# Designing an antibody Fv against a Victivallis Imm53 protein

A loop aspartate, flanked by oppositely charged antibody side chains, is the most distinctive residue of this site on an Imm53 family immunity protein from Victivallis. All structures and changes in binding described here are computed, and none has been measured.

Target sequence, possibly a single domain: MMDEFTFLEHWQKYTCNQESSEDIGSVEVASCDNPGWWVKIDLKKTKFEHCAFEVISRNVSSDKHPLADDWLYCEISGSVYHGAGDPAKLKTILRIFIDWVEKNRGLQLPKETA

Starting Fv: VH: EVQLVESGGGLVQPGGSLRLSCAASGFYVRYARMHWVRQAPGKGLEWVASIQPKVGSTSYADSVKGRFTISADTSKNTAYLQMNSLRAEDTAVYYCARNGYAPEEDSGGFAYWGQGTLVTVSS VL: DIQMTQSPSSLSASVGDRVTITCRASQSIGNYLAWYQQKPGKAPKLLIYSASSLESGVPSRFSGSRSGTDFTLTISSLQPEDFATYYCQQSYGRSYPPTFGQGTKVEIK

In silico complex, binder last:
Amino acid sequence: MMDEFTFLEHWQKYTCNQESSEDIGSVEVASCDNPGWWVKIDLKKTKFEHCAFEVISRNVSSDKHPLADDWLYCEISGSVYHGAGDPAKLKTILRIFIDWVEKNRGLQLPKETA
Amino acid sequence: EVQLVESGGGLVQPGGSLRLSCAASGFYVRYARMHWVRQAPGKGLEWVASIQPKVGSTSYADSVKGRFTISADTSKNTAYLQMNSLRAEDTAVYYCARNGYAPEEDSGGFAYWGQGTLVTVSS
Amino acid sequence: DIQMTQSPSSLSASVGDRVTITCRASQSIGNYLAWYQQKPGKAPKLLIYSASSLESGVPSRFSGSRSGTDFTLTISSLQPEDFATYYCQQSYGRSYPPTFGQGTKVEIK
């Protein structure tokens, strides 16, 4: 199982090798004030752009505000993966994305040979 | 359904004290960064103080540092502003505010405001 | 602290005019900039967050843009309900206290 850091490196290589040179597959990770993390991964012009994603909503209100210390929200909207969670959720947010990518279209990201 | 209701404003002499309350509903104050913003009559907006109750972090404008204390009681879902050593220039409407809807939009400004409570510091 | 320099301080305009208000940050703040509308006796209302994102329920005639540390609020066709005072506010981060521009009063000509 590819770890989250290695996946991001492979994702960057995948998106850089597309024929379009426009900002494909950009990744953004930041802290937020709840406290926690959010992650955005742009899917425009990737083969995943229109793949279905089942929203994950755990311990967040209808306006996406946390309701407990342990909270997580993940969705795809506007062809962007949006993940957010408490301080312990960064790896979880990335893992959810990785598992989704591997489930859809059988993508095999380039593996580095030593 | 998010509501912020300020209370505790009034007339006070210079050197006096007041405590403002901001009662919140529709969300848990524990998981938000809460702000006090004031506006002197006919003037612009001035940020005063912020708190993130879960981690206990606080911050203050230089104009109030050492005189004002922001706090929260998460069991009452309420933020407070203790104002001591009040001066005439502290006269303002005091607003309670919260950041936006989603965590990825937290840095996007204050989406929720109370109605304000007037503090008048006058002899 | 991050200083927000807002201009103009006031302007007069007619219904249907295109109105432009600018803010300059004293340092880079990325897209962490909000715009508010305030009417007399009322709390501020968030219009734009993250420099260019329209808050839910805000008319599409409002738009925001960024060029470096310069931020612009545009009202493409001014309506009678748009006569108000507008504020920018940086929302950059935990290490920087939120700061507001001094405001721009938009008045009927």

Numbering is sequential along each chain. Antibody residues carry HC (heavy chain) or LC (light chain), and unlabelled residues belong to the target. Each candidate is compared with the parent, the best design up to that point.

The aspartate is D33, which starts out salt-bridged to HC R33 and LC R94. CDR-H1 follows the loop from H65 to D69, CDR-H2 meets D33 to P35, and CDR-H3 reaches toward K64, W71 and A84.

## HC K54Y/A102F

HC K54Y/A102F is expected to enhance affinity and becomes the parent. In CDR-H2, the tyrosine rests against P35 and D69, as the lysine did. In CDR-H3, the alanine only grazed K64, whereas the phenylalanine lies against K64, W71, Y73 and A84. Filling this largely aromatic patch plausibly explains the gain, though neither swap is tested alone. HC D106 also comes close to D33, a like charge.

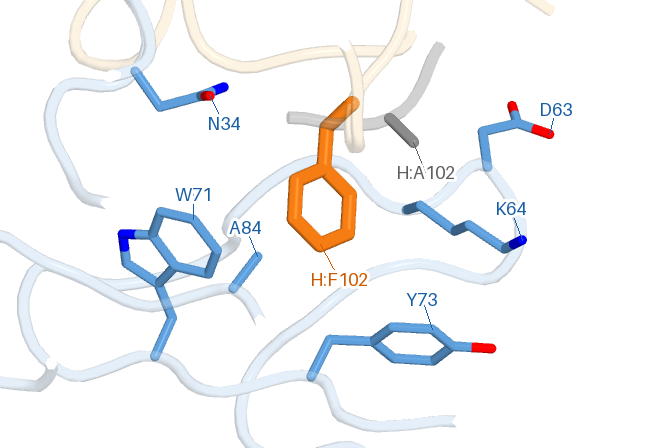
HC A102F near target K64, W71, Y73 and A84, with the old side chain gray, the new one orange and target residues blue. Dashes in these pictures mark polar contacts in a single prediction; the text follows the consensus of the predictions, so the two can differ.

## HC Q52W with LC R94I

Combining HC Q52W with LC R94I is computed to be strongly unfavorable. In the parent, HC Q52 hydrogen-bonds to the backbone of D33 and N34, while LC R94 in CDR-L3 bonds to the C32 backbone and pairs with D33. The candidate cannot be placed reliably, perhaps because bulky, hydrophobic side chains serve this polar stretch poorly.

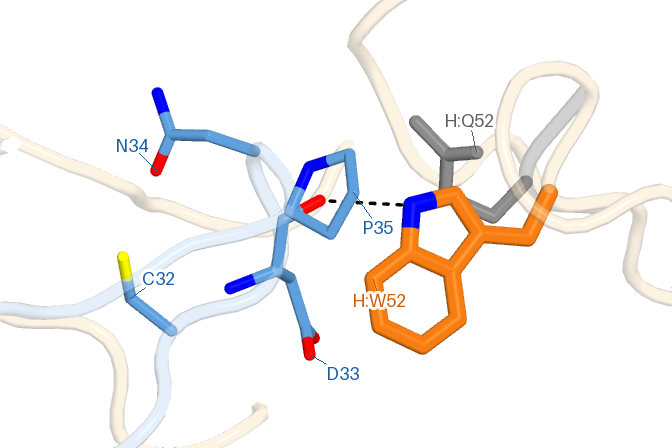
HC Q52W beside target C32, D33, N34 and P35.

## HC Q52T/F102M

HC Q52T/F102M is expected to reduce affinity sharply. No trustworthy complex emerges, so the new contacts are unknown. Threonine may be too short to reach the D33 and N34 backbone, and methionine offers W71 and Y73 no ring.

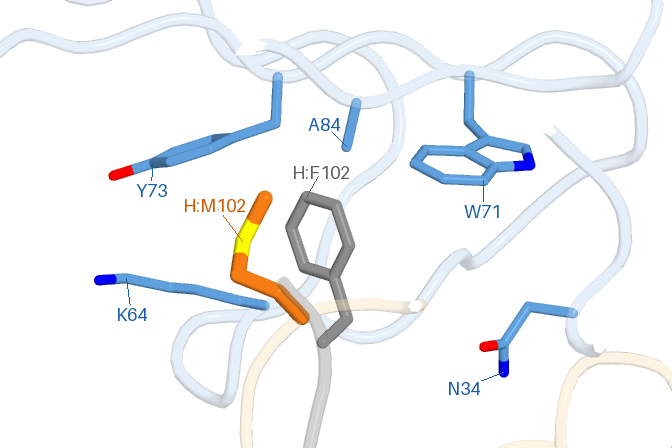
HC F102M with target K64, W71, Y73 and A84.

## HC F27N/Y28Q

HC F27N/Y28Q is computed to be unfavorable. In CDR-H1, HC F27 leans on H65, but the asparagine finds no lasting partner. The glutamine still touches L67 and bonds to its backbone, while the backbone hydrogen bond from HC Y28 to H65 disappears. HC D106 exchanges its proximity to D33 for contact with W38, which apparently does not offset the weaker hold on H65.

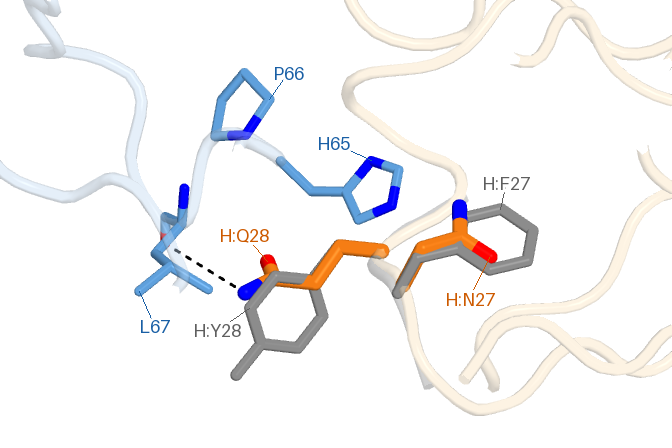
HC F27N/Y28Q along target H65, P66 and L67.

## HC Y28L

On its own, HC Y28L is expected to reduce affinity. Leucine keeps the L67 contact but loses the backbone bond to H65. Other contacts rearrange: HC Y31 bonds to H65 and HC R98 pairs with D63, while HC F102 leaves W71 and HC N99 releases D33. The tyrosine may therefore help position the surrounding loops.

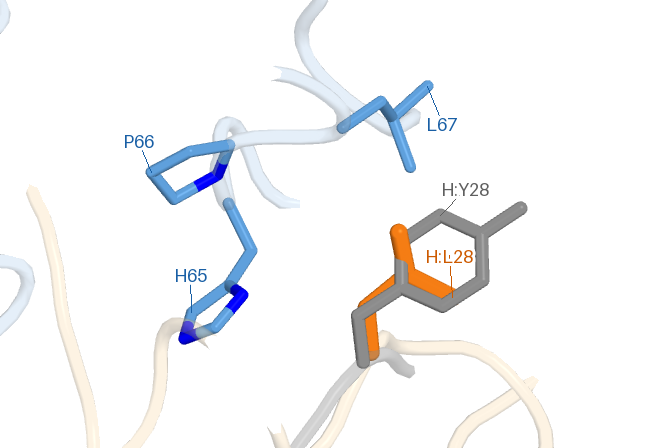
HC Y28L next to target H65, P66 and L67.

## HC Y31F/P103V

The pair HC Y31F/P103V is computed to be unfavorable. HC Y31 in CDR-H1 lies along P66 to D69 and hydrogen-bonds to both the side chain and backbone of D69. Phenylalanine loses those bonds and the L67 contact, keeping its backbone bond to N34. In CDR-H3, HC P103 has no stable contact in this parent, and valine adds a backbone bond to W38. The cost could lie in the missing hydroxyl or in losing proline's rigidity.

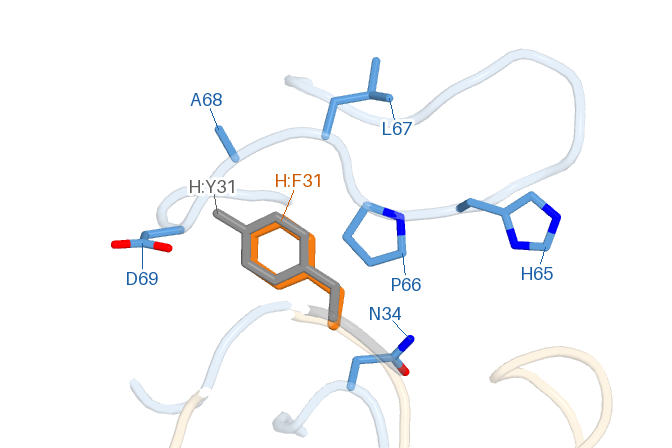
HC Y31F with target N34 and the H65 to D69 loop.

## HC N99K

HC N99K is expected to enhance affinity and is carried into the new parent. The CDR-H3 asparagine hydrogen-bonded to D33, yet the lysine makes no persistent target contact. Instead, HC Q52 gains P35, and HC F102 gives up A84 for H65 and P66. The benefit may be indirect, through a repositioned loop or added positive charge near an acidic site, but the contacts do not settle this.

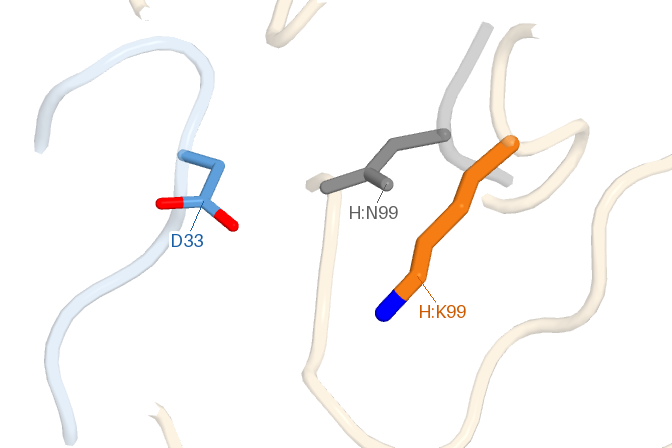
HC N99K and target D33.

## HC R30P with LC R94G

HC R30P together with LC R94G is expected to reduce affinity greatly. The CDR-H1 proline only brushes N34 and P35, where arginine formed a salt bridge with D69. The glycine abandons C32 and D33. The Fv shifts, with HC Y28 and HC Y31 losing their backbone bonds to H65 and N34, respectively, and HC Y28 bonding to P66 instead. The arginines probably help hold the orientation, although their shares cannot be separated.

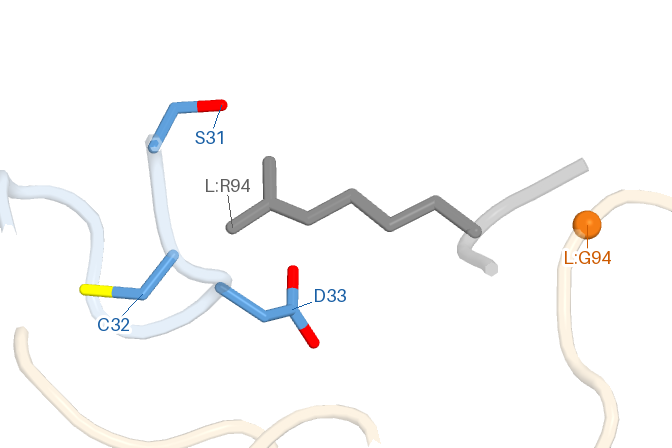
LC R94G near target S31, C32 and D33.

## HC Y31D/F102Y

For HC Y31D/F102Y, the computed change is strongly unfavorable. The model finds no dependable binding arrangement. Aspartate would put a negative charge near D69, where tyrosine made hydrogen bonds. The added hydroxyl at HC position 102 might also fit poorly among V60, P66, W71 and Y73.

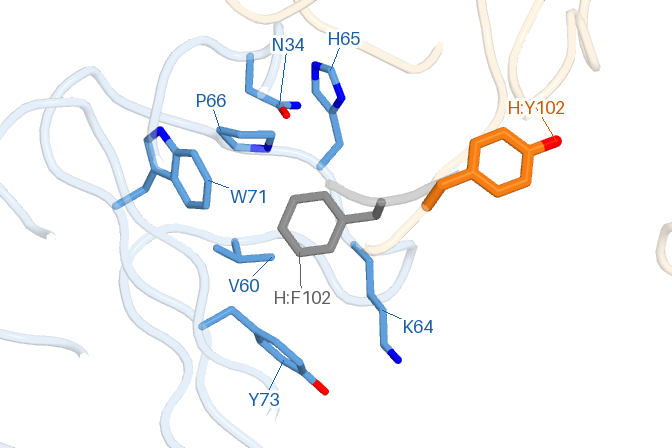
HC F102Y, laid onto the parent's pose, among target V60, K64, H65, P66, W71 and Y73.

## HC Q52E

The single swap HC Q52E is expected to reduce affinity by a wide margin. Glutamate has nearly the shape of glutamine but cannot donate side-chain hydrogen bonds. The bonds to the D33 and N34 backbone vanish along with the P35 contact, and a negative charge now sits beside D33. HC F102 also slips off H65 and P66. With the tryptophan and threonine candidates, this suggests a need for a donor of the right reach.

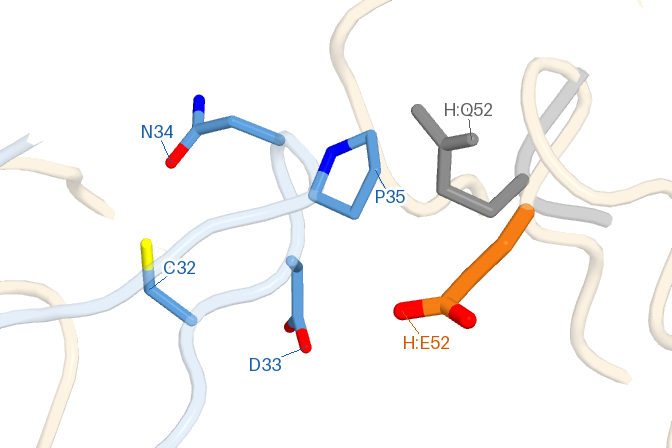
HC Q52E beside target C32, D33, N34 and P35.

## HC R30G/Y54H

HC R30G/Y54H is computed to be highly unfavorable. Its placement is too uncertain for contacts to be read. Glycine cannot keep the salt bridge to D69, and histidine offers a smaller, more polar ring to P35 and D69, so both swaps may loosen the same edge of the site.

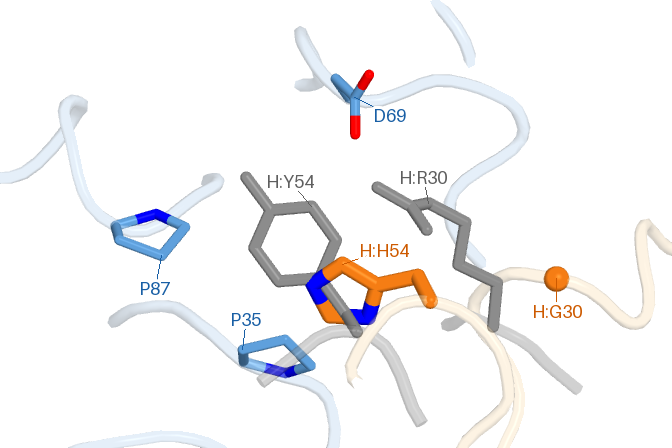
HC R30G/Y54H near target P35 and D69.

## HC Y31F/Y101N

HC Y31F/Y101N is expected to leave affinity about unchanged, and the parent stays. Phenylalanine loses the D69 hydrogen bonds but here covers P66 through D69 and keeps the backbone bond to N34. In CDR-H3, HC Y101 only skimmed K40, and asparagine makes no regular contact. The hydroxyl of HC Y31 thus looks dispensable here, casting some suspicion on HC P103V in the earlier pair, although the parents differ.

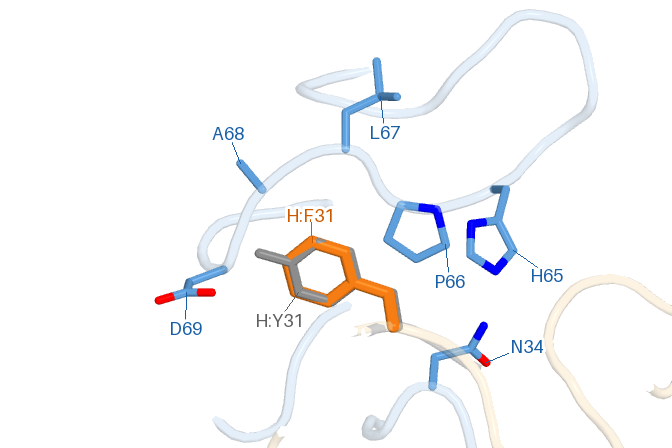
HC Y31F against target N34 and the H65 to D69 loop.

## HC P103K with LC R94L

Pairing HC P103K with LC R94L is computed to be unfavorable. In this parent, the proline nestles against C32, W38 and A84, and the arginine holds C32 and D33. Neither replacement engages the target consistently, and HC E104 loses its backbone bond to D33. Lysine seems a poor match for the nonpolar patch, and leucine cannot form a salt bridge.

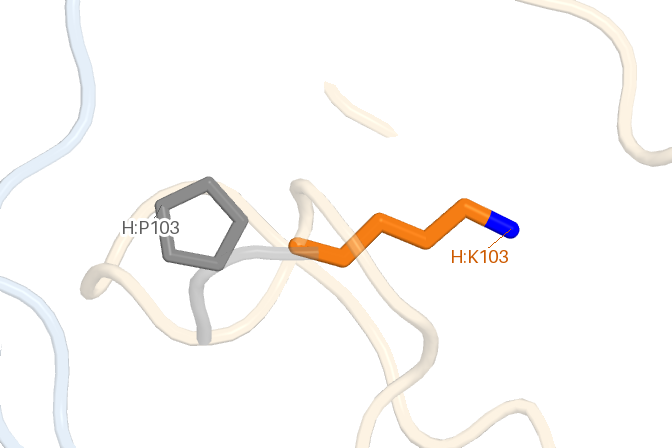
HC P103K, with the parent laid onto the new pose and no target residue close enough to draw.

## HC F102W/P103V

HC F102W/P103V is expected to reduce affinity. Tryptophan touches K64 and H82 but gives up V60, H65, P66, W71 and Y73, suggesting that it is too large for the phenylalanine's niche. Valine contacts W38 and bonds to it through the backbone, while losing C32 and A84. HC Y28 also loses its bond to H65.

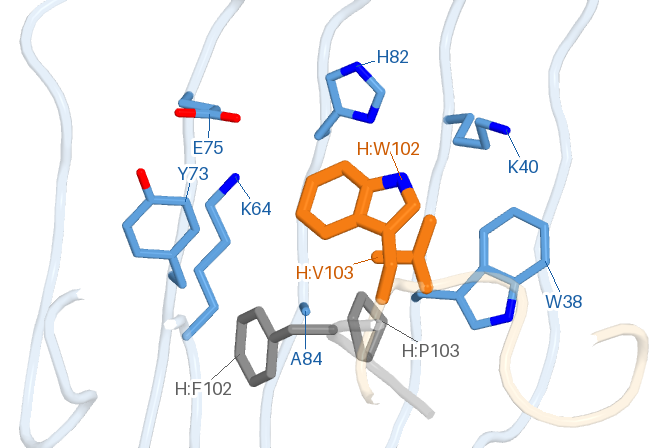
HC F102W/P103V with target W38, K64, Y73, H82 and A84.

## HC Y31N/Y101G

HC Y31N/Y101G is computed to be roughly neutral and is not kept. Asparagine gives up L67 and A68 but retains P66, the backbone bond to N34 and a hydrogen bond to D69. Glycine removes only a marginal K40 contact. HC R30 settles against D69, while HC Q52 loses its bond to D33 but keeps the one to N34. A smaller, neutral polar residue can apparently stand in for HC Y31.

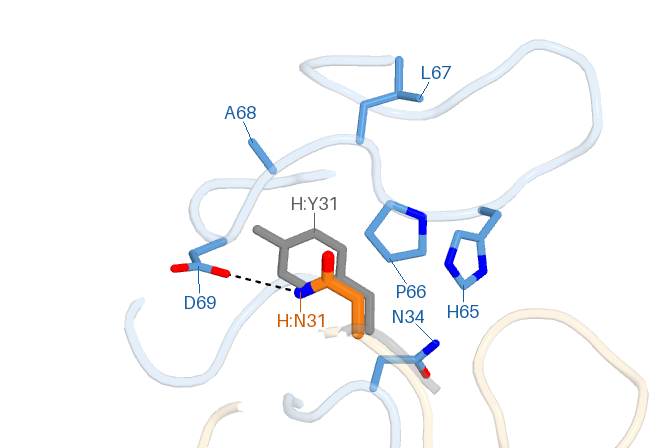
HC Y31N with target N34 and the H65 to D69 loop.

## The resulting design

The best design carries HC K54Y/N99K/A102F. Its affinity is predicted to be much higher than that of the starting Fv, and its interface is modelled with confidence.

Final Fv: VH: EVQLVESGGGLVQPGGSLRLSCAASGFYVRYARMHWVRQAPGKGLEWVASIQPYVGSTSYADSVKGRFTISADTSKNTAYLQMNSLRAEDTAVYYCARKGYFPEEDSGGFAYWGQGTLVTVSS VL: DIQMTQSPSSLSASVGDRVTITCRASQSIGNYLAWYQQKPGKAPKLLIYSASSLESGVPSRFSGSRSGTDFTLTISSLQPEDFATYYCQQSYGRSYPPTFGQGTKVEIK

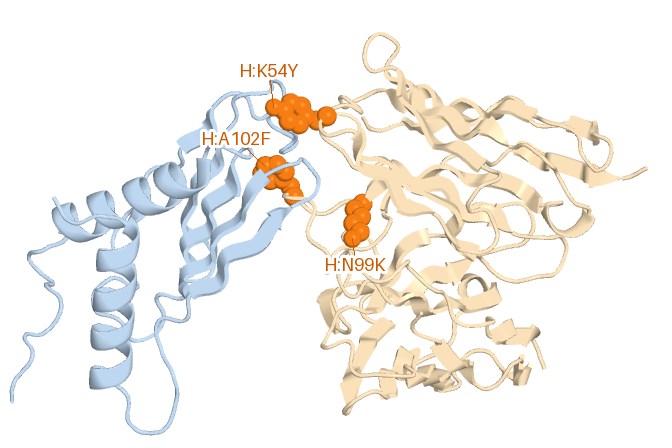
The whole final complex, with the target pale blue, the Fv pale orange and the changed side chains as orange spheres.

## What this target wants

Around C32 to N34, the predictions favor hydrogen-bond donors and positive charge: glutamine at HC 52, arginine at LC 94 and lysine at HC 99, which seems to act indirectly. HC R33 also pairs with D33 but is never varied. Along H65 to D69, they favor aromatic rings at HC 27 and HC 28 and arginine at HC 30, with HC Y54 covering P35. In CDR-H3, they favor phenylalanine at HC 102 against W71 and Y73, and proline at HC 103 against W38. Much of this rests on paired swaps, so individual contributions remain uncertain.

HC 101 appears permissive, and HC 31 can accept phenylalanine or asparagine. The predictions argue against acid at HC 52 and probably HC 31, against removing the salt-bridging arginines, and against disturbing HC F102 and HC P103. Acid is not excluded everywhere, since HC E104 and HC D106 remain near D33 and HC E105 pairs with K40.